The target is the UPF0235 protein SAE02_22440, from Alphaproteobacteria.

Target sequence: MPFKPVADGVRIAVRLTPKASRNAIAGIASSGQGETVLKVMVTAVPEAGKANEALIKLLAKEWGIAKSSISLVAGATDRNKIVHVAGDAADLMARLSHGGVIRTDT

Starting binder sequence: SLQGRTIFQYFMLHNGFVPSGDPREIERQFERAIRARRRALEEALASGRASPERVARLELSYRVMTAVFEALRPDLRAAIAAQ

Predicted structure:
């Protein structure tokens, strides 16, 4: 489960693939030892924070939340990232469990 | 890759639910999970020995399970009605 509720929101383990053919949430994958990650593809290049900006924009759009509530808390220069979504953790977990779309077209 | 699974299915597996095609059994598992979390929180508070961090984690676990169930309950009830 790549989503972890915390006191002030939800933390999300993300594997980001920059320079992809499209912007999409690509699914959930194993990261080893029973851990999982949310796979995300963006067309943006990895340089100058462009892929990170595209990631935040895509997640905000897909989940209908403000970009300002989404931040990177780890992995700014790494494809393996921890994203924080600020808000009520229970409400966010309920929305993410219902509204999340896992794409299987790759 | 675990294609075709929803975030809800990952949530259930992470929380130790037994896979079932029966929406009534899924409902019962949620209800048991919520009661167990409520009891754990109540026991921690009554003990007077649980750390504030442990109490906060138990409360959050209870609130999350409850909120996820309430969001999915209409889908479960619709599936039951379709049987």
């Amino acid at each position: 489960m790549p989503f972890k509720p915390v006191a002030d929101g939800v933390r999300i383990a993300v594997r980001l693939t920059p320079k992809a053919s499209r912007n999409a949430i690509a699914g959930i994958a194993s990261s080893g030892q029973g851990e999982t990650v949310l796979k995300v593809m963006v067309t943006a290049v990895p340089e100058a924070g462009k892929a990170n900006e595209a990631l935040i924009k895509l997640l905000a759009k897909e989940w209908g939340i403000a970009k300002s509530s989404i931040s990177l808390v780890a992995g700014a220069t790494d494809r393996n990232k921890i994203v924080h979504v600020a808000g009520d953790a229970a409400d966010l977990m309920a929305r993410l469990s219902h509204g999340g779309v896992i794409r299987t077209d790759t | 890759s675990l294609q075709g699974r929803t975030i809800f299915q990952y949530f259930m597996l992470h929380n130790g639910f037994v896979p079932s095609g029966d929406p009534r059994e899924i409902e019962r598992q949620f209800e048991r999970a919520i009661r167990a979390r409520r009891r754990a929180l109540e026991e921690a508070l009554a003990s007077g020995r649980a750390s504030p961090e442990r109490v906060a984690r138990l409360e959050l676990s209870y609130r999350v399970m409850t909120a996820v169930f309430e969001a999915l309950r209409p889908d479960l009830r619709a599936a039951i009605a379709a049987q």

Every structure described here, and every gain, loss or lack of change in binding, is a computational estimate rather than a measurement.

Trial 1 changes glutamine 3 to valine in the binder's first helix, where Gln3 only grazes the target's Thr104. The edit seems to do nothing for predicted binding, so the starting design remains the current lead. Val3 rests against the target's Ile25 and binder Thr6 meets Ile28, while binder Ile7 loses Ile102. These gains and losses may cancel.

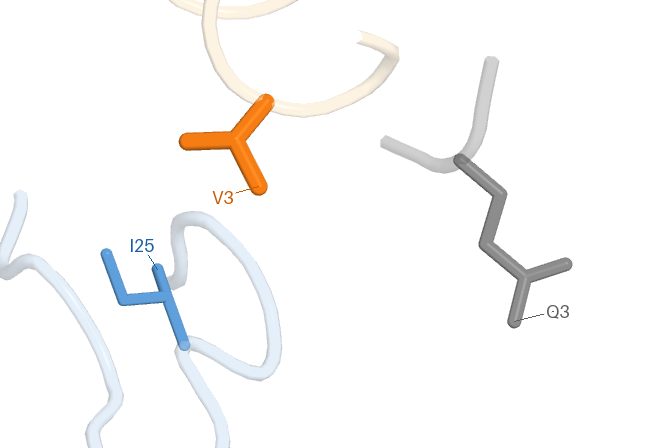
Glutamine 3 to valine near the target's Ile25, with the old binder laid onto the new pose, the old side chain gray, the new one orange and target residues blue. Throughout, dashed lines are the polar contacts of just the one model drawn; only those that persist from model to model count as bonds in the text.

Trial 2 changes arginine 63 to asparagine in the binder's third helix. Arg63 forms a salt bridge with the target's Asp88 and lies against Ala90. The edit is predicted to reduce affinity and is dropped. Asn63 loses the bridge and hardly reaches Ala90. Asparagine is much shorter as well as uncharged, so lost reach may be part of the cost.

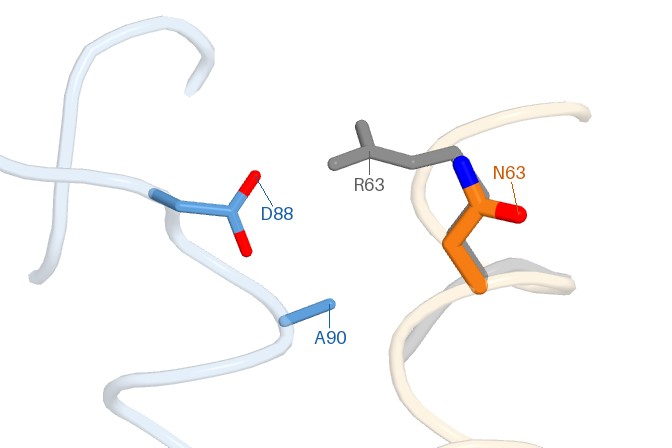
Arginine 63 to asparagine, with the target's Asp88 and Ala90.

Trial 3 changes leucine 60 to tyrosine in the third helix, where Leu60 sits against the target's Pro5 and Val6. With tyrosine introduced, the complex is predicted to be far weaker, and the edit is discarded. The binder cannot be placed reliably, so its new contacts are uncertain. Perhaps the long, rigid ring does not fit a spot that accommodates leucine.

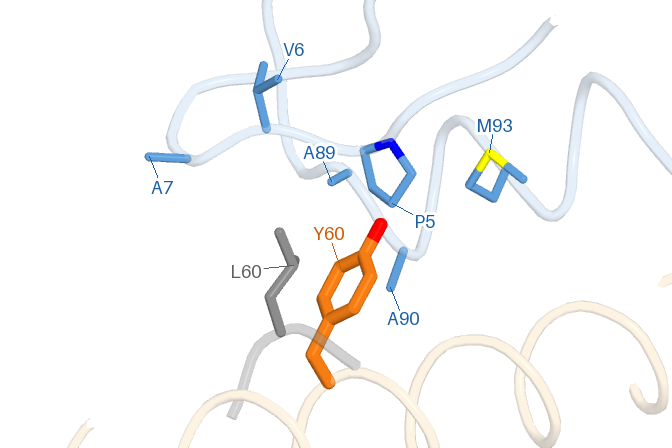
Leucine 60 to tyrosine, with target residues including Pro5, Val6 and Met93.

Trial 4 changes phenylalanine 11 to valine in the first helix. The Phe11 ring contacts the target's Met1 and Met93. This yields a binder expected to grip less firmly than the current lead, so Phe11 stays. Val11 keeps Met1 but loses Met93. Aromatic rings pair well with methionine side chains, and valine probably cannot replace that broad surface.

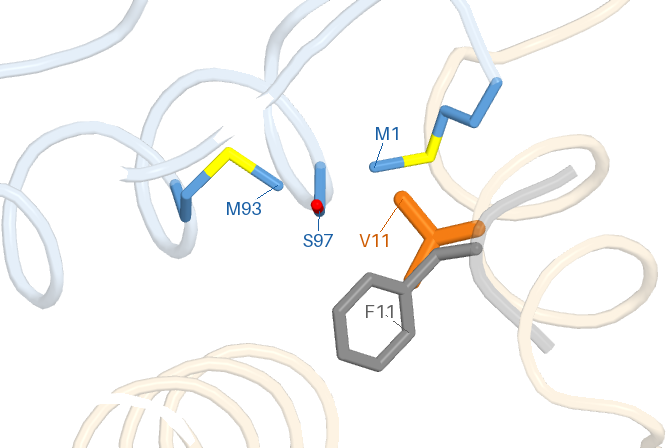
Phenylalanine 11 to valine, with the target's Met1, Met93 and Ser97.

Trial 5 changes arginine 63 to histidine, replacing the binder's partner for the target's Asp88 and Ala90. Predicted engagement falls sharply relative to the current lead, and the edit is set aside. His63 makes no salt bridge and merely brushes Ala90. Its stiff, mostly neutral ring may be a poor substitute for a long, flexible polar chain.

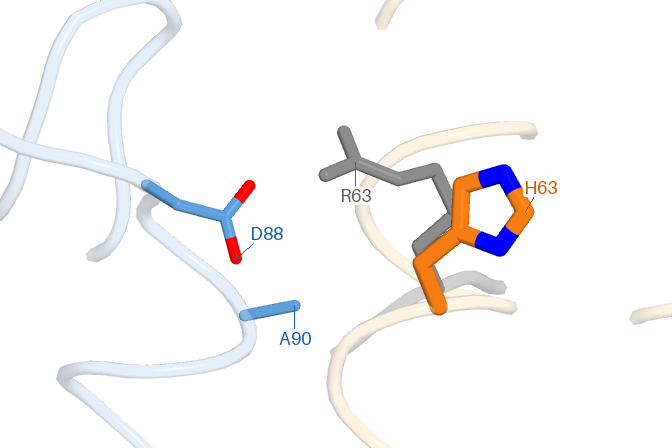
Arginine 63 to histidine, with the target's Asp88 and Ala90.

Trial 6 changes leucine 2 to valine at the start of the first helix, where Leu2 has no persistent contact with the target. The change appears to leave predicted binding where it was and is not kept. The pose shifts, but Val2 only skims the target's Arg103, probably too lightly to matter.

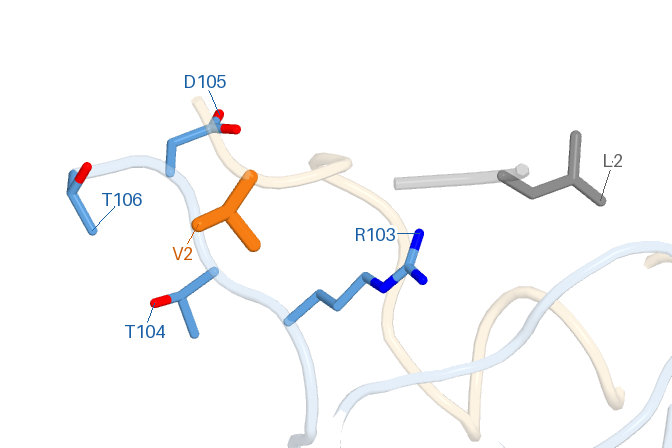
Leucine 2 to valine near the target's Arg103 and Thr104, with the old binder laid onto the new pose.

Trial 7 changes arginine 5 to lysine in the first helix. Arg5 makes only glancing contact with the target's Ile102. The edit is predicted to enhance affinity, and this design becomes the current lead. Lys5 retains the positive charge but has no lasting partner on the target, so the contacts do not explain the gain.

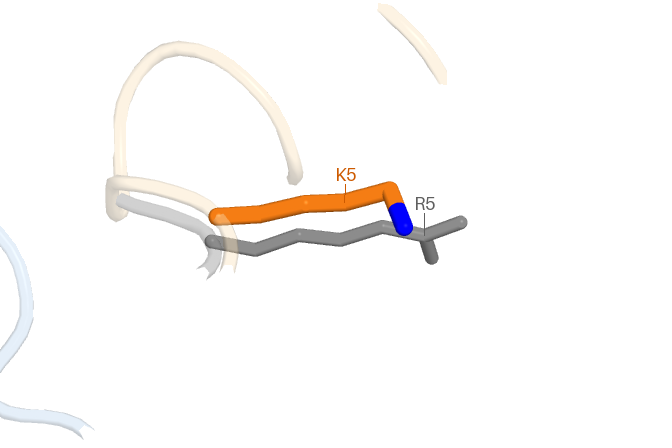
Arginine 5 to lysine, with no target residue near enough to be drawn.

Trial 8 changes phenylalanine 8 to tyrosine in the first helix. In the current lead, the backbone of Phe8 hydrogen-bonds to that of the target's Ser97. With tyrosine in place, the modelled complex is about as tight as before, and the edit is not adopted. Tyr8 lies against the target's His98 instead. Binder Tyr10 gains Met1 and Thr36, while binder Val68 loses Ser97. The added hydroxyl seems to redistribute contacts without net benefit.

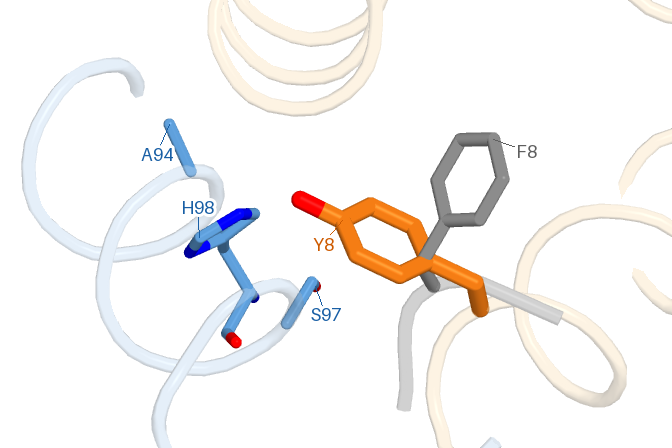
Phenylalanine 8 to tyrosine, with the target's Ala94, Ser97 and His98.

Trial 9 changes phenylalanine 11 to leucine, removing the ring that meets the target's Met1 and Met93. The resulting binder is predicted to hold less firmly than the current lead and is not retained. Leu11 still touches both methionines and adds Ser97, so missing partners cannot explain the decline. The flat aromatic face probably fits them better than a branched aliphatic chain does.

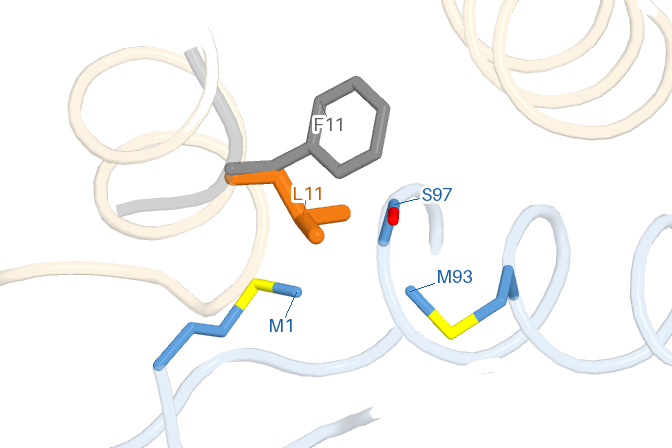
Phenylalanine 11 to leucine, with the target's Met1, Met93 and Ser97.

Trial 10 changes leucine 2 to histidine. In the current lead, Leu2 just brushes the target's Thr104. Computed engagement remains comparable, and leucine stays. His2 finds no regular partner on the target. Together with the valine trial, this suggests that the tip of the first helix contributes little.

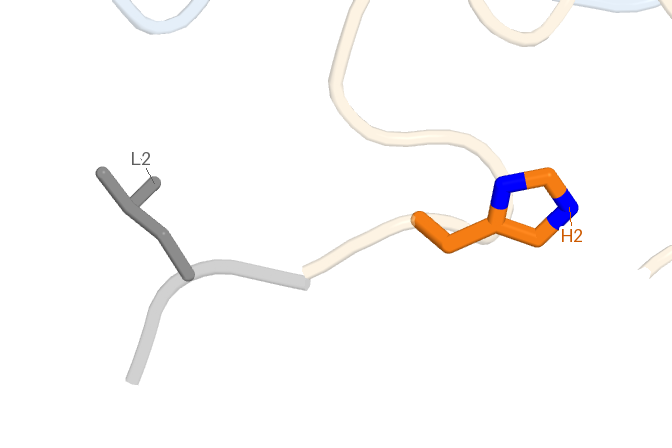
Leucine 2 to histidine, with the old binder laid onto the new pose and no target residue close enough to draw.

Trial 11 changes glutamine 3 to leucine. Gln3 makes no consistent target contact in the current lead. The change seems to help predicted binding, and it joins Lys5 in a new current lead. The pose shifts, and Leu3 settles against the target's Ile25 and Glu62. Binder Thr6 gains Ile28 and binder Phe8 leans on Ser97, while binder Arg63 leaves Ala90 and binder Val68 leaves Ser97. Valine also reached Ile25, without benefit and before Lys5 was present, so leucine's extra length or greater preference for helices may be what counts.

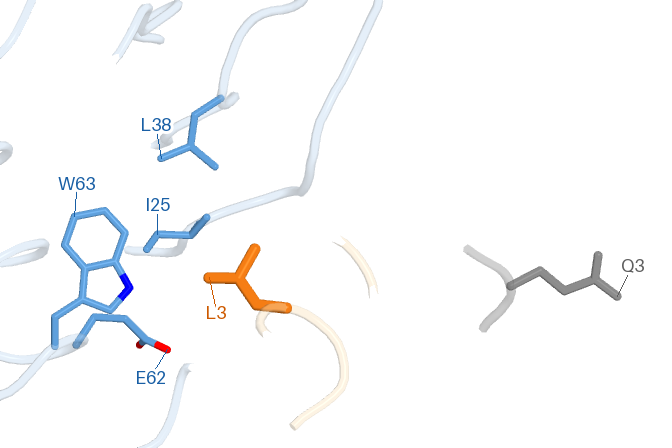
Glutamine 3 to leucine near the target's Ile25, Leu38, Glu62 and Trp63, with the old binder laid onto the new pose.

Trial 12 changes valine 64 to isoleucine in the third helix. Val64 nestles among the target's Pro5, Ala90 and Met93. The edit is computed to lower affinity and is dropped. Ile64 keeps the same partners. Binder Leu60 gains Ala89 and binder Arg63 regains Ala90, but binder Val68 loses Met93. The extra carbon may overfill a snug site and displace the helix slightly.

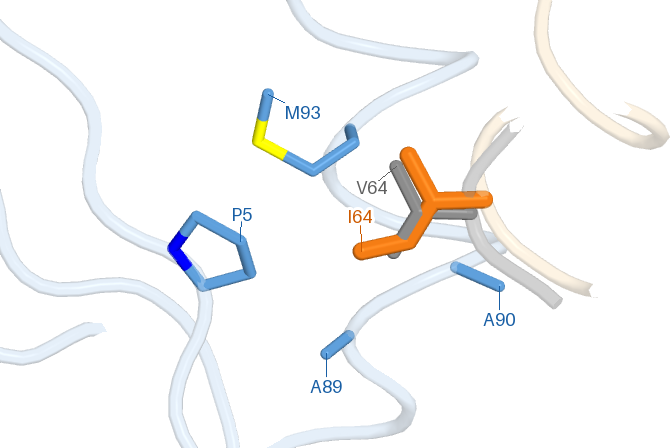
Valine 64 to isoleucine, with the target's Pro5, Ala89, Ala90 and Met93.

Trial 13 changes phenylalanine 8 to leucine, where the ring now rests on the target's Ser97. When leucine is introduced, the predicted complex is tighter, and the current lead takes on Leu8 alongside Leu3 and Lys5. Leu8 also rests on Ser97, so the contacts offer no clear explanation. A smaller side chain may sit more easily here than either aromatic ring.

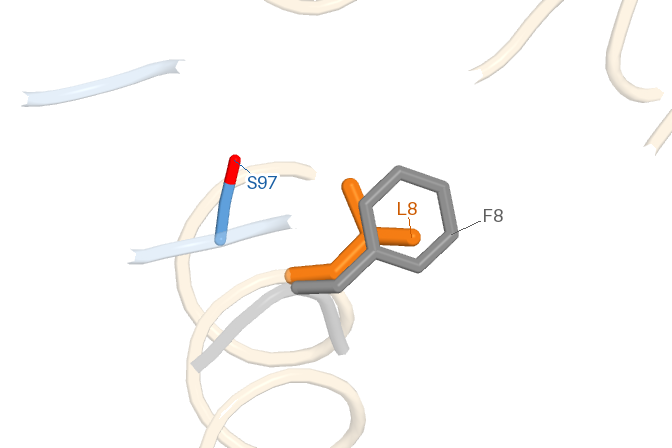
Phenylalanine 8 to leucine, with the target's Ser97.

Trial 14 changes valine 68 to tyrosine in the third helix, where Val68 contacts the target's Met93. This gives a binder expected to grip far less firmly than the current lead, and valine stays. Tyr68 trades Met93 for Ser97, and binder Leu8 loses its own contact with that serine. The ring is probably too bulky for the space and crowds its neighbor.

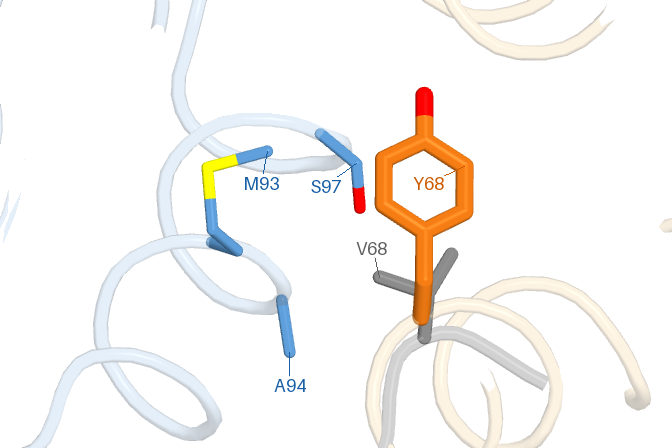
Valine 68 to tyrosine, with the target's Met93, Ala94 and Ser97.

Trial 15 changes leucine 72 to lysine further along the third helix. Leu72 makes only faint contact with the target's His98. Predicted engagement is comparable to that of the current lead, which stands. Lys72 has no stable target contact, and binder Asp75 loses its hydrogen bond to His98. Both interactions may be too peripheral to carry much weight.

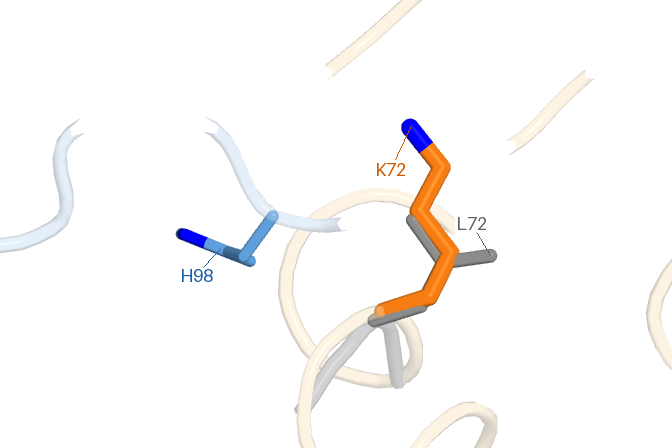
Leucine 72 to lysine, with the target's His98.

Trial 16 changes arginine 63 to glutamine. In the current lead, Arg63 retains its salt bridge with the target's Asp88. The change seems to make no difference to predicted binding and is not carried forward. Gln63 lacks the bridge and only grazes Ala90, so the charge appears dispensable in this design. Glutamine's length and flexibility may serve better than asparagine or histidine, although those were tried on the starting design and the comparison is indirect.

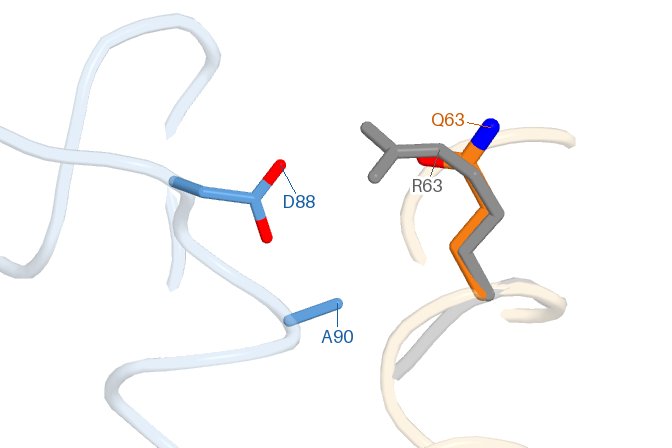
Arginine 63 to glutamine, with the target's Asp88 and Ala90.

Trial 17 changes phenylalanine 11 to methionine, again at the binder's contact with the target's Met1 and Met93. The edit is predicted to reduce affinity greatly and is discarded. Binder Met11 reaches the target's Met1 but not Met93. Valine, leucine and methionine are all hydrophobic, so their shared shortfall suggests that this site depends on the ring's size and rigid shape.

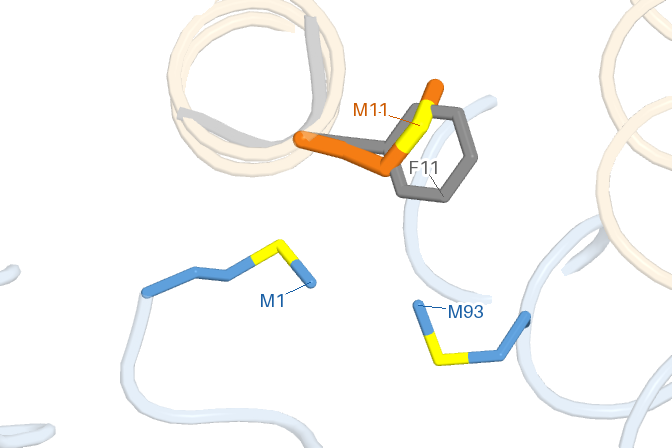
Phenylalanine 11 to methionine, with the target's Met1 and Met93.

Trial 18 changes valine 64 to isoleucine again, now with Leu8 present. Val64 still sits among the target's Pro5, Ala90 and Met93. With isoleucine introduced, the modelled complex is weaker, and valine is kept. Ile64 holds the same partners, while binder Val68 gains Ala94 and binder Leu60 loses Val6. In both isoleucine trials a neighbor loses a contact, which is consistent with crowding.

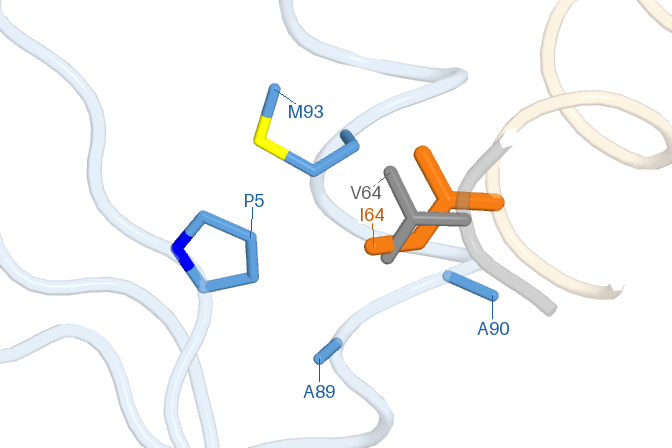
Valine 64 to isoleucine in the Leu8 design, with the target's Pro5, Ala89, Ala90 and Met93.

Trial 19 changes leucine 72 to asparagine, where Leu72 lightly touches the target's His98. This yields a binder predicted to grip about as firmly as the current lead, and the edit is not kept. Asn72 lies against His98, and binder Ala71 gains Ala94. As with lysine, the position appears tolerant, and added contact at this edge brings no evident reward.

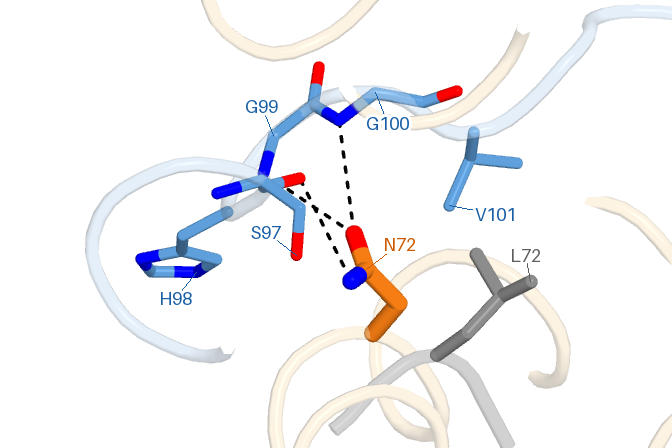
Leucine 72 to asparagine, with the target's Ser97 through Val101.

The best design overall is the one from trial 13, carrying arginine 5 to lysine, glutamine 3 to leucine and phenylalanine 8 to leucine. It is predicted to bind far better than the starting design, and its interface is modelled with confidence.

Final binder sequence: SLLGKTILQYFMLHNGFVPSGDPREIERQFERAIRARRRALEEALASGRASPERVARLELSYRVMTAVFEALRPDLRAAIAAQ

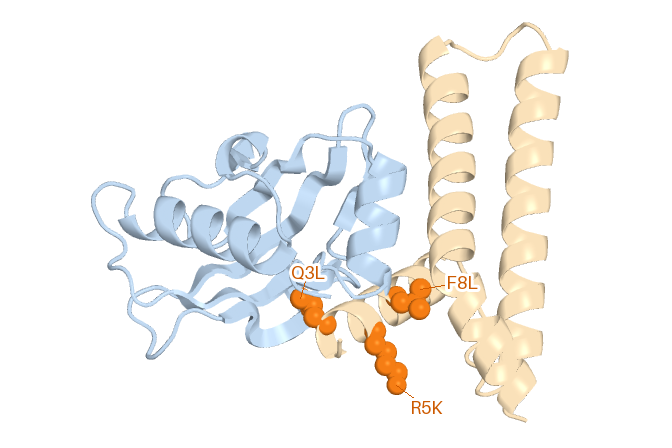
The final complex, with the target pale blue, the binder pale orange and the side chains that differ from the start shown as orange spheres.

For this target, the predictions favor a closely fitted, mostly hydrophobic face built from the binder's first and third helices. Around the target's Met93, they favor aromatic Phe11, which also covers Met1, and compact valines at binder positions 64 and 68. Leucine suits position 60 against the target's Pro5 and Val6, position 8 against Ser97, and position 3 against Ile25. Binder Thr6, Ile7, Tyr10, His14, Ala67 and Ala71 also line the interface, but they are never varied, so their preferences remain open.

At the margins, binder position 63, beside the target's Asp88, seems to need a long, flexible polar side chain such as arginine or glutamine. Lysine is favored over arginine at position 5 for reasons the contacts do not reveal. Positions 2 and 72 tolerate the substitutions tried, and the hydrogen bond from binder Asp75 to the target's His98 appears expendable. The predictions argue against tyrosine at 60 or 68, even the small enlargement to isoleucine at 64, asparagine or histidine at 63, and aliphatic replacements for the ring at 11.